Biochemist: The target is the anti-sigma factor antagonist from a Rhodospirillaceae bacterium, with this sequence: MEMNLEEVGSISRFILNGKLDAKGAEQIELRFTAAVSGRTKVAIDLAAVDYISSIGIRILVVAGKTVARRGGKLVMFSASETVAKILMAAGVTDFLPLLEDWAAASQSFA

The starting minibinder is: MEKYKKQVKEKIEILKSAEKNELSELALKALEQLDKAIDTGEPIDIDLANKAFDLVMDPGSPYSIDPKFKDQREAAFLAFRVSLYFS

Modelled complex:
Amino acid sequence: MEMNLEEVGSISRFILNGKLDAKGAEQIELRFTAAVSGRTKVAIDLAAVDYISSIGIRILVVAGKTVARRGGKLVMFSASETVAKILMAAGVTDFLPLLEDWAAASQSFA
Amino acid sequence: MEKYKKQVKEKIEILKSAEKNELSELALKALEQLDKAIDTGEPIDIDLANKAFDLVMDPGSPYSIDPKFKDQREAAFLAFRVSLYFS
């Protein structure tokens, strides 16, 4: 699992690549959590994410709560059919928007 | 949280009468902890809900699609969803 951060205007786009499972979470969690903690407009790009586990979901939900405590918002976008089904089964939309693509994600901050 | 209280109790009762297997044991333990934690705020062992959820979502698992395990899958989904509020 790899993570790259891209600033697009005022939005922080976190680009995830690989599997966000127990191992993938361990590989990025400290860096991801630190980078999210100071930001208020966070968009998680899931286009290159092959799978997400329970631990991966919790990392995203906790990050979303952290951003919300600062008055901001964390959204997810471009999930594959497989990942979207997992996120919906987990009830993640109670906590985090799951949007179709970057255009929708960037508009959610307008 | 209060909206889940009834659902958690209902799934616990369903699982107590269901066939015991790895999934039902994990989901039942997780739901019983959540039932208590909703009222008390005490900590939960999130690993129980995590393992139950991952077992259901693994496409190679017999639990993921077989209609025979529908109740156990729904219980695992509920346990995981409710546990997210405790994160």
């Amino acid at each position: 699992m790899e993570m790259n951060l891209e600033e697009v205007g005022s939005i922080s786009r976190f680009i995830l690549n690989g599997k966000l499972d127990a191992k993938g979470a361990e590989q990025i969690e400290l860096r991801f959590t630190a980078a999210v903690s100071g930001r208020t407009k966070v968009a998680i790009d899931l286009a290159a994410v092959d799978y997400i586990s329970s631990i991966g979901i919790r990392i995203l939900v906790v990050a979303g709560k952290t951003v919300a405590r600062r008055g901001g918002k964390l959204v997810m976008f471009s999930a594959s059919e497989t990942v979207a089904k997992i996120l919906m089964a987990a009830g993640v939309t109670d906590f985090l928007p799951l949007l179709e693509d970057w255009a929708a994600a960037s508009q959610s901050f307008a | 949280m209060e909206k889940y209280k009834k659902q958690v109790k209902e799934k616990i009762e369903i699982l107590k009468s269901a066939e015991k297997n790895e999934l039902s044991e994990l989901a039942l333990k997780a739901l019983e902890q959540l039932d208590k934690a909703i009222d008390t705020g005490e900590p939960i062992d999130i690993d129980l809900a995590n393992k139950a959820f991952d077992l259901v979502m693994d496409p190679g698992s017999p639990y993921s699609i077989d209609p025979k395990f529908k109740d156990q899958r729904e219980a695992a989904f509920l346990a995981f969803r409710v546990s997210l509020y405790f994160s």

None of these binders has been made or assayed, so all structures and binding effects are predictions.

The first step changes the binder's phenylalanine 53 to tyrosine, aspartate 54 to tyrosine and leucine 84 to isoleucine. What happens?

Structural biologist: Predicted affinity falls sharply, and the binder has no reliable placement. Originally, Phe53 and Leu84 cover a greasy patch around the target's Ile57, while Asp54 hydrogen-bonds to the side chain and backbone of target Ser54. Any of the swaps could spoil that fit. The starting design remains the template, the best so far.

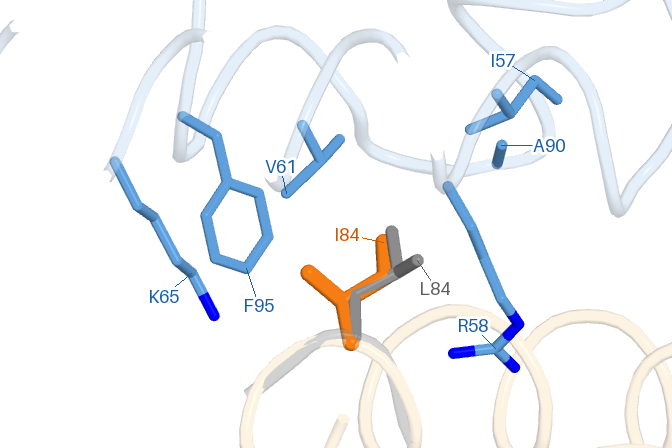
Leucine 84 to isoleucine, overlaid on the earlier pose near target Ile57, Val61 and Phe95, with the old side chain gray, the new orange and the target blue. Here and below, any dashes link polar atoms that lie close in one sampled model; the discussion ignores those that don't recur across predictions.

Biochemist: What about aspartate 54 to glutamine, arginine 81 to lysine and serine 83 to aspartate?

Structural biologist: There is a large fall in predicted affinity. Lys81 and Asp83 form salt bridges to the target's Asp94 and Arg58, respectively, but the binder's Tyr4 and Tyr85 lose their hydrogen bonds to Asp94. Gln54 still bonds to target Ser54 without nestling against it. Those losses may outweigh the new charge pairs.

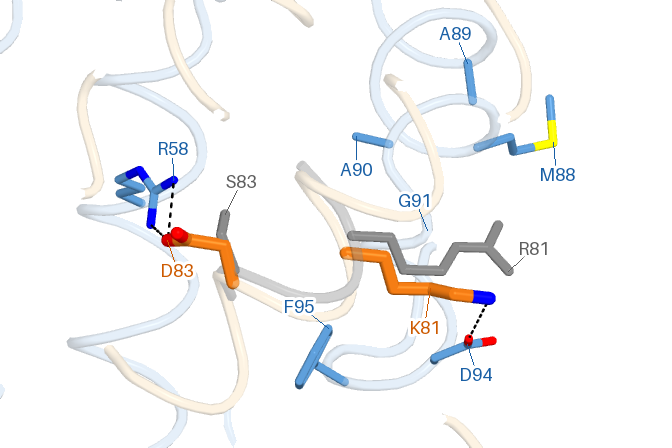
Arginine 81 to lysine and serine 83 to aspartate, near target Arg58 and Asp94.

Biochemist: And asparagine 50 to lysine, aspartate 54 to glutamate and leucine 84 to valine?

Structural biologist: Predicted affinity falls steeply, leaving the binding mode uncertain. Asn50 hydrogen-bonds to the target's Arg58, which a lysine might repel, and valine may be too short to reach target Val61 and Phe95 as leucine does.

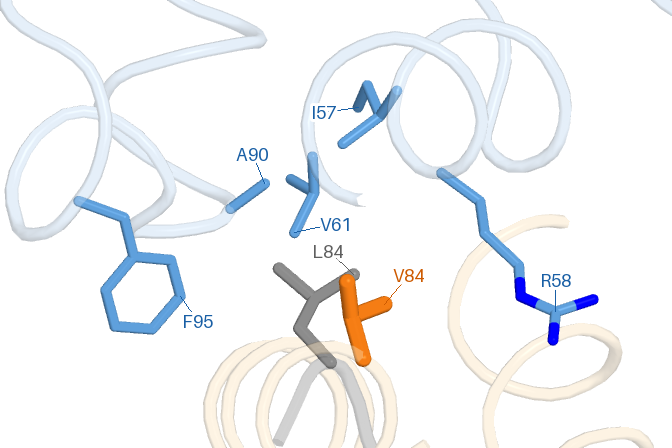
Leucine 84 to valine, beside target Ile57, Val61 and Phe95.

Biochemist: How do isoleucine 46 to leucine, phenylalanine 80 to isoleucine and leucine 84 to alanine fare?

Structural biologist: Predicted affinity again falls far, and no convincing complex emerges. In the template, all three positions touch the target's Arg58, and Phe80 and Leu84 also cover its Ile57. Shrinking those two probably leaves hydrophobic surface unfilled.

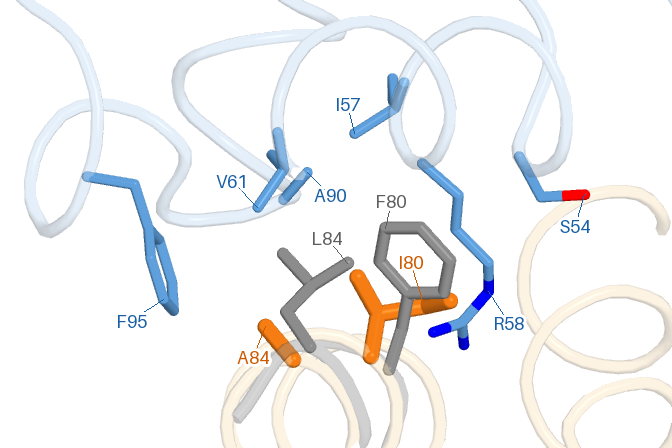
Leucine 84 to alanine and phenylalanine 80 to isoleucine, overlaid on the earlier pose near target Ile57 and Arg58.

Biochemist: Next come phenylalanine 80 to glutamine, arginine 81 to valine and tyrosine 85 to serine.

Structural biologist: They bring a steep fall in predicted affinity, with no dependable pose. Glutamine would put a polar group where Phe80 meets the target's Ile57 and Ala90. Serine probably cannot match Tyr85's reach to target Asp94 and Phe95.

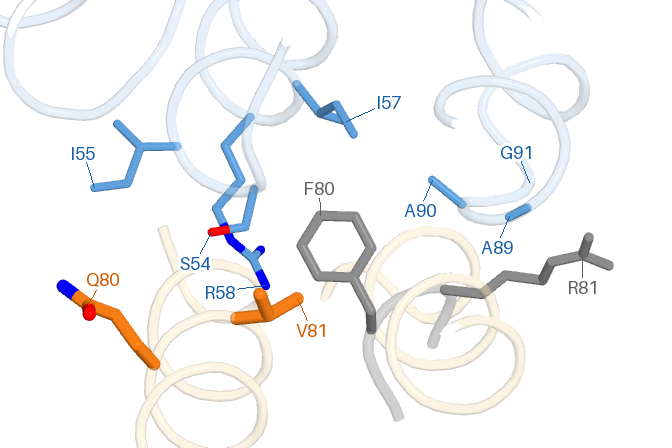
Phenylalanine 80 to glutamine and arginine 81 to valine, overlaid on the earlier pose near target Ile57, Ala90 and Gly91.

Biochemist: What of isoleucine 46 to lysine, phenylalanine 77 to histidine and serine 87 to aspartate?

Structural biologist: Predicted affinity rises, and all three enter the template. Position 87 trades hydrogen bonds with the target's Arg58 and Lys65 for a salt bridge to Arg58 and contact with Val62. Lys46 and His77 keep their predecessors' partners, target Arg58 and Ala89. The salt bridge is a plausible cause, though this step doesn't isolate it.

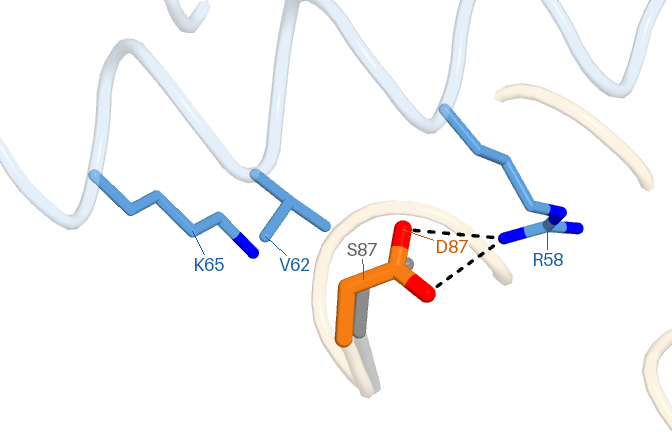
Serine 87 to aspartate, with target Arg58, Val62 and Lys65.

Biochemist: Now aspartate 54 to leucine, methionine 57 to leucine and arginine 81 to tyrosine?

Structural biologist: Predicted affinity falls heavily, and the docking becomes uncertain. A leucine side chain cannot make Asp54's hydrogen bonds to target Ser54. Met57's packing against target Ile86 and Arg81's bond to the backbone of target Ala89 may suffer too.

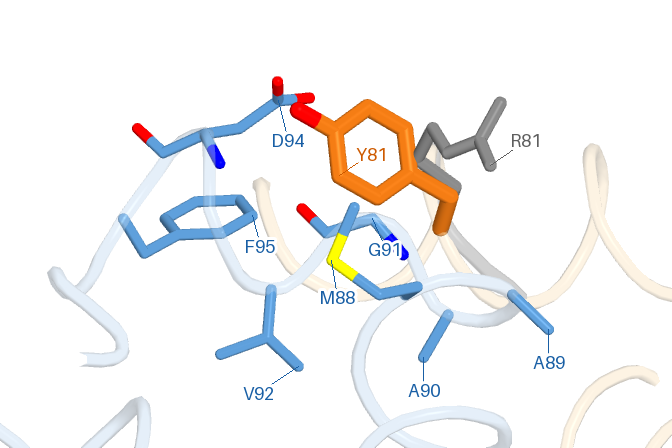
Arginine 81 to tyrosine, overlaid on the earlier pose near target Ala89, Gly91 and Asp94.

Biochemist: Suppose the swaps are tyrosine 4 to methionine and aspartate 54 to asparagine.

Structural biologist: The fall in predicted affinity is large. Met4 loses the hydrogen bond to target Asp94, which pairs with the binder's Arg81 instead. Asn54 still hydrogen-bonds to target Ser54, but lacks aspartate's charge and close packing. Either swap could be responsible.

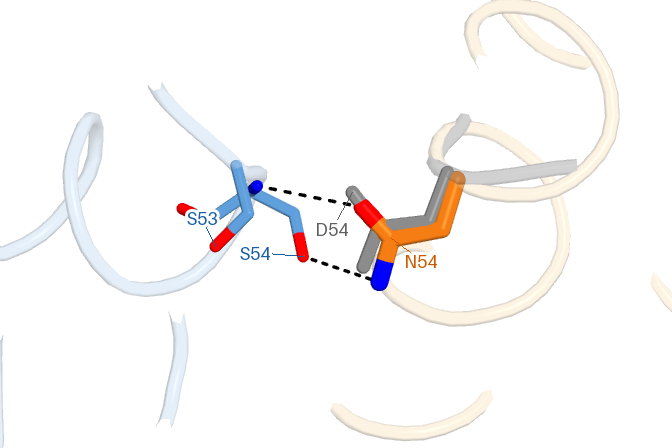
Aspartate 54 to asparagine, beside target Ser53 and Ser54.

Biochemist: What follows from phenylalanine 80 to valine with leucine 84 to tryptophan?

Structural biologist: Predicted affinity falls a long way. Trp84 reaches further, to the target's Val92 and Ala90 backbone, but both Val80 and the binder's Phe53 lose touch with target Ser54 and Ile57. Extra contact at one spot apparently cannot make up for loosening the other.

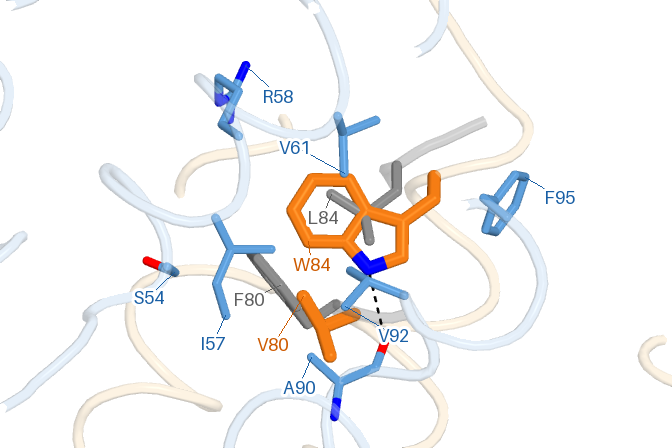
Leucine 84 to tryptophan and phenylalanine 80 to valine, near target Ile57, Ala90 and Val92.

Biochemist: And lysine 46 to arginine, alanine 49 to aspartate and phenylalanine 80 to tyrosine?

Structural biologist: Here predicted affinity falls. Tyr80 gains a hydrogen bond to the backbone of target Ser54, but the binder's Leu84 slips off target Ile57 and Arg58. Arg46 brings positive charge close to that same arginine, and Asp49 finds no lasting partner. Repulsion and poorer packing may both contribute.

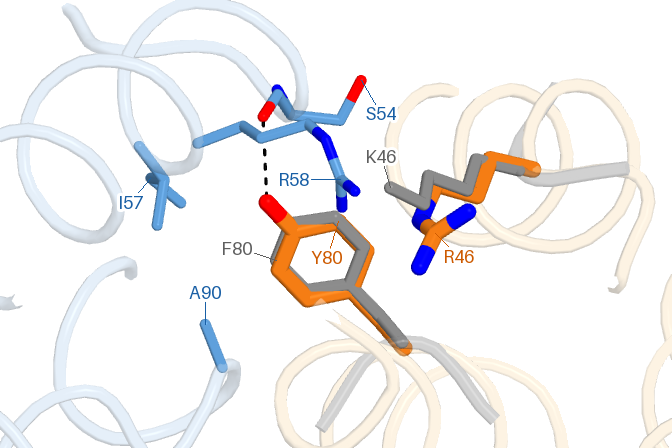
Phenylalanine 80 to tyrosine and lysine 46 to arginine, near target Ser54 and Arg58.

Biochemist: In a binder loop, what do aspartate 58 to methionine and proline 59 to isoleucine do?

Structural biologist: Predicted affinity is essentially unchanged, so the template stays. Old and new residues alike only graze the target's Tyr51, so the greasier side chains seem to bury little.

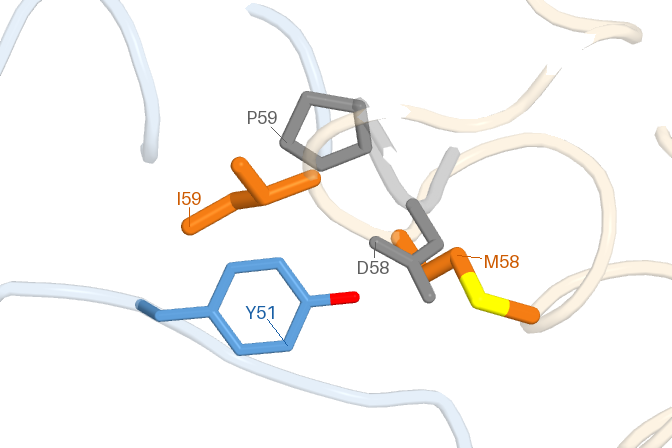
Aspartate 58 to methionine and proline 59 to isoleucine, near target Tyr51.

Biochemist: How about methionine 1 to proline, leucine 48 to tyrosine and arginine 81 to lysine?

Structural biologist: This step gives a rise in predicted affinity and becomes the template. Positions 1 and 48 have no consistent target contact. Lys81 stays against target Gly91 but gives up Ala89 and Ala90, while the binder's Leu84 shifts from target Ile57 to Val61. These contacts don't clearly explain the gain.

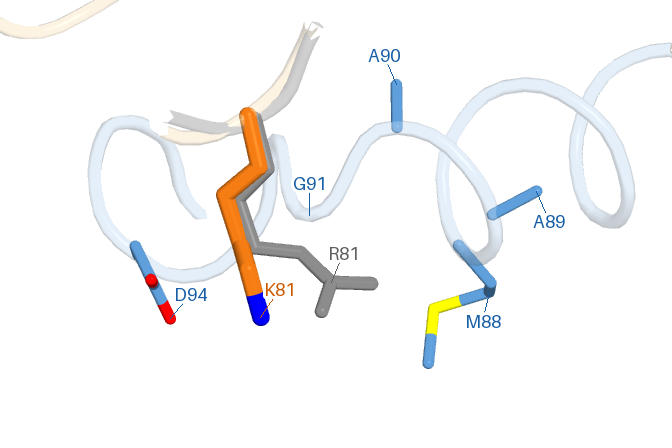
Arginine 81 to lysine, near target Ala89, Ala90 and Gly91.

Biochemist: Then lysine 46 to proline, aspartate 54 to asparagine and tyrosine 85 to tryptophan?

Structural biologist: Predicted affinity falls sharply. Asn54 again keeps the hydrogen bonds but not the packing at target Ser54. Trp85 rests on target Phe95 without tyrosine's bond to Asp94. Pro46 still touches target Arg58, although proline may disturb its helix.

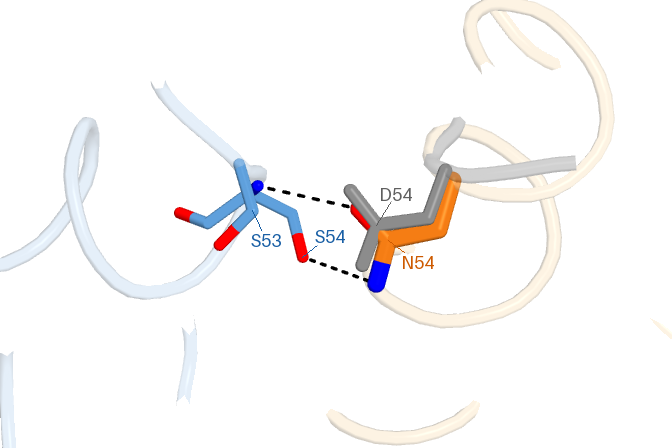
Aspartate 54 to asparagine, with target Ser53 and Ser54.

Biochemist: What if aspartate 54 to asparagine comes with lysine 81 to alanine and leucine 84 to phenylalanine?

Structural biologist: That also produces a large fall in predicted affinity. Phe84 adds contact with the target's Ile57 and Val92, but Ala81 leaves target Gly91 and Asn54 sits less snugly on target Ser54. The recurring asparagine is suspect, though it never appears alone.

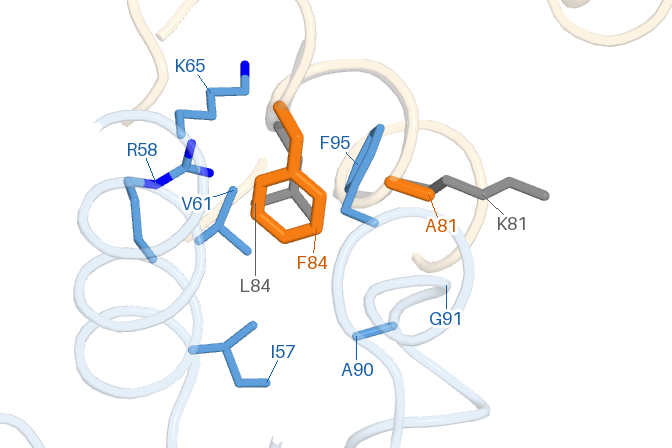
Leucine 84 to phenylalanine and lysine 81 to alanine, near target Ile57, Gly91 and Phe95.

Biochemist: And aspartate 54 to tyrosine with serine 83 to tyrosine?

Structural biologist: Predicted affinity falls steeply, and the binder cannot be placed with confidence. Asp54 and Ser83 are short hydrogen-bonding partners for the target's Ser54 and Arg58, and bulky rings may not fit those spaces.

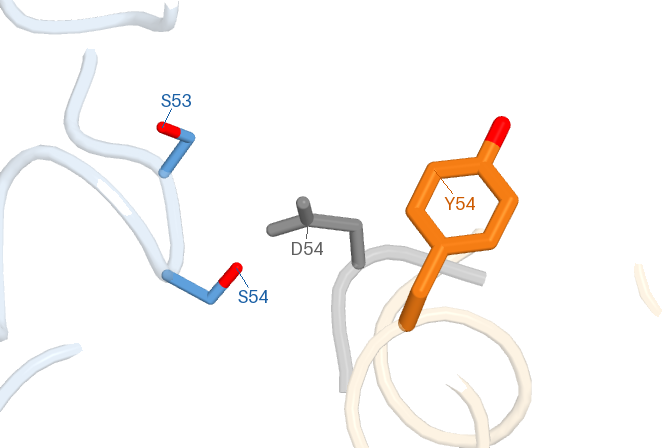
Aspartate 54 to tyrosine, beside target Ser53 and Ser54.

Biochemist: What happens with aspartate 54 to glutamate and lysine 81 to arginine?

Structural biologist: Predicted affinity falls, though less drastically. Both positions keep their partners, target Ser54 and Gly91. However, the binder's Met57 leaves target Ala89, and Leu84 moves from target Val61 back to Ile57. The longer acid, the restored arginine or both may nudge the fit.

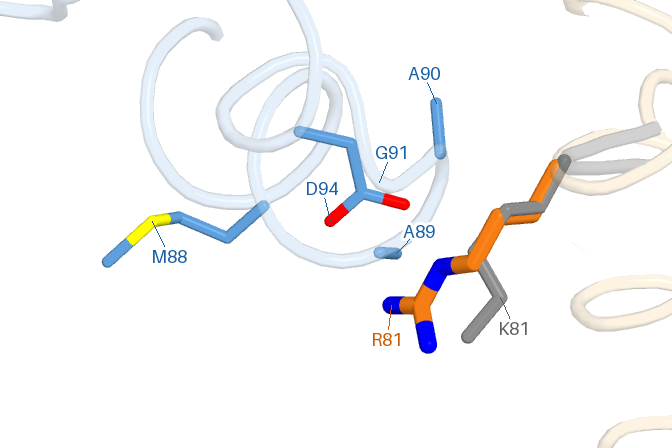
Lysine 81 to arginine, near target Ala89, Gly91 and Asp94.

Biochemist: What about valine 56 to alanine and isoleucine 65 to alanine?

Structural biologist: Predicted affinity rises, and both swaps join the template. Neither position engages the target before or after, but the binder's Pro59 now settles against target Tyr51. Smaller side chains may let that loop adjust, which would be an indirect effect.

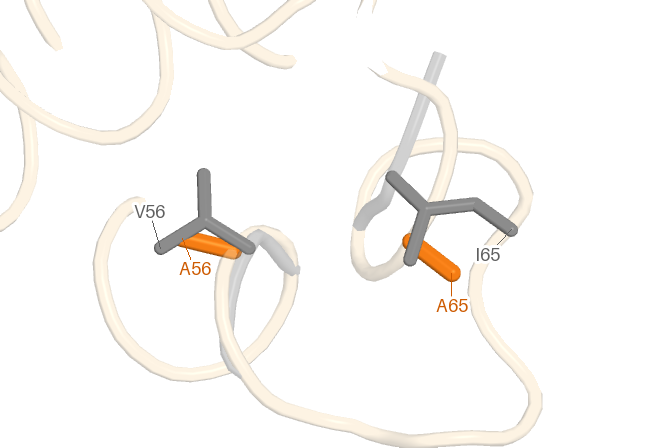
Valine 56 to alanine and isoleucine 65 to alanine, with no target residue close enough to draw.

Biochemist: And phenylalanine 80 to leucine, leucine 84 to phenylalanine and aspartate 87 to glutamate?

Structural biologist: Predicted affinity holds about level, and the template is kept. Leu80 loses the target's Ile57 and Ala90, while Phe84 picks up Ile57, perhaps compensating. Glu87 preserves the salt bridge to target Arg58. Target Asp94 exchanges its bond with Tyr85 for a salt bridge with Lys81, and Pro59 leaves target Tyr51.

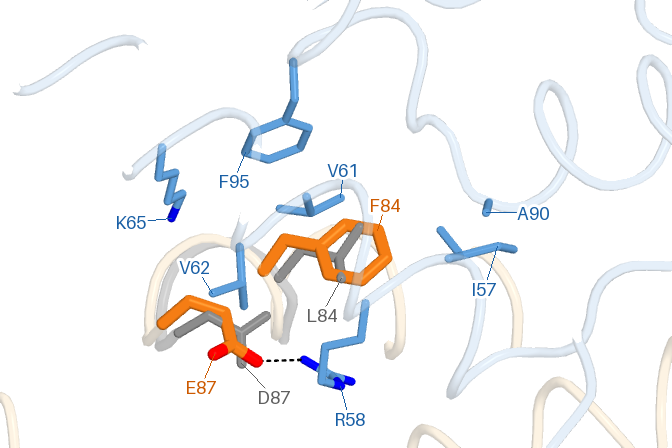
Leucine 84 to phenylalanine and aspartate 87 to glutamate, near target Ile57, Arg58 and Lys65.

Biochemist: Which design comes out best overall?

Structural biologist: The one carrying Pro1, Lys46, Tyr48, Ala56, Ala65, His77, Lys81 and Asp87. Its predicted affinity is far above the starting design's, and its interface is confidently modelled. Its sequence is: PEKYKKQVKEKIEILKSAEKNELSELALKALEQLDKAIDTGEPIDKDYANKAFDLAMDPGSPYSADPKFKDQREAAHLAFKVSLYFD

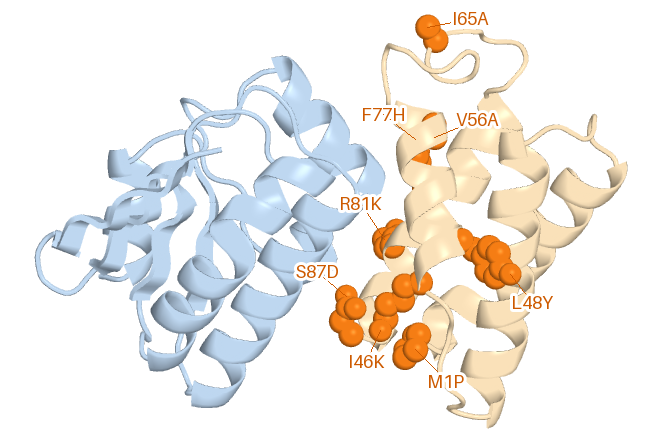
The whole final complex, with the target pale blue, the binder pale orange and side chains that differ from the start as orange spheres.

Biochemist: So what does this target want from a binder?

Structural biologist: The predictions favor large hydrophobic side chains at binder positions 53, 57, 80 and 84, covering the target's Ile57, Val61, Ile86, Ala89, Ala90 and Phe95. Phenylalanine and leucine suit 80 and 84, apparently in either order. Around that core, they favor aspartate at 54 against target Ser54, tyrosines at 4 and 85 for target Asp94, and Asn50, Ser83 and an acid at 87 around target Arg58. Swaps away from the interface can help too.

They disfavor replacing Asp54, even conservatively, putting small, beta-branched or polar residues at 80 or 84, and crowding target Arg58 with another arginine. Since the swaps come in groups, each single-position preference remains an inference.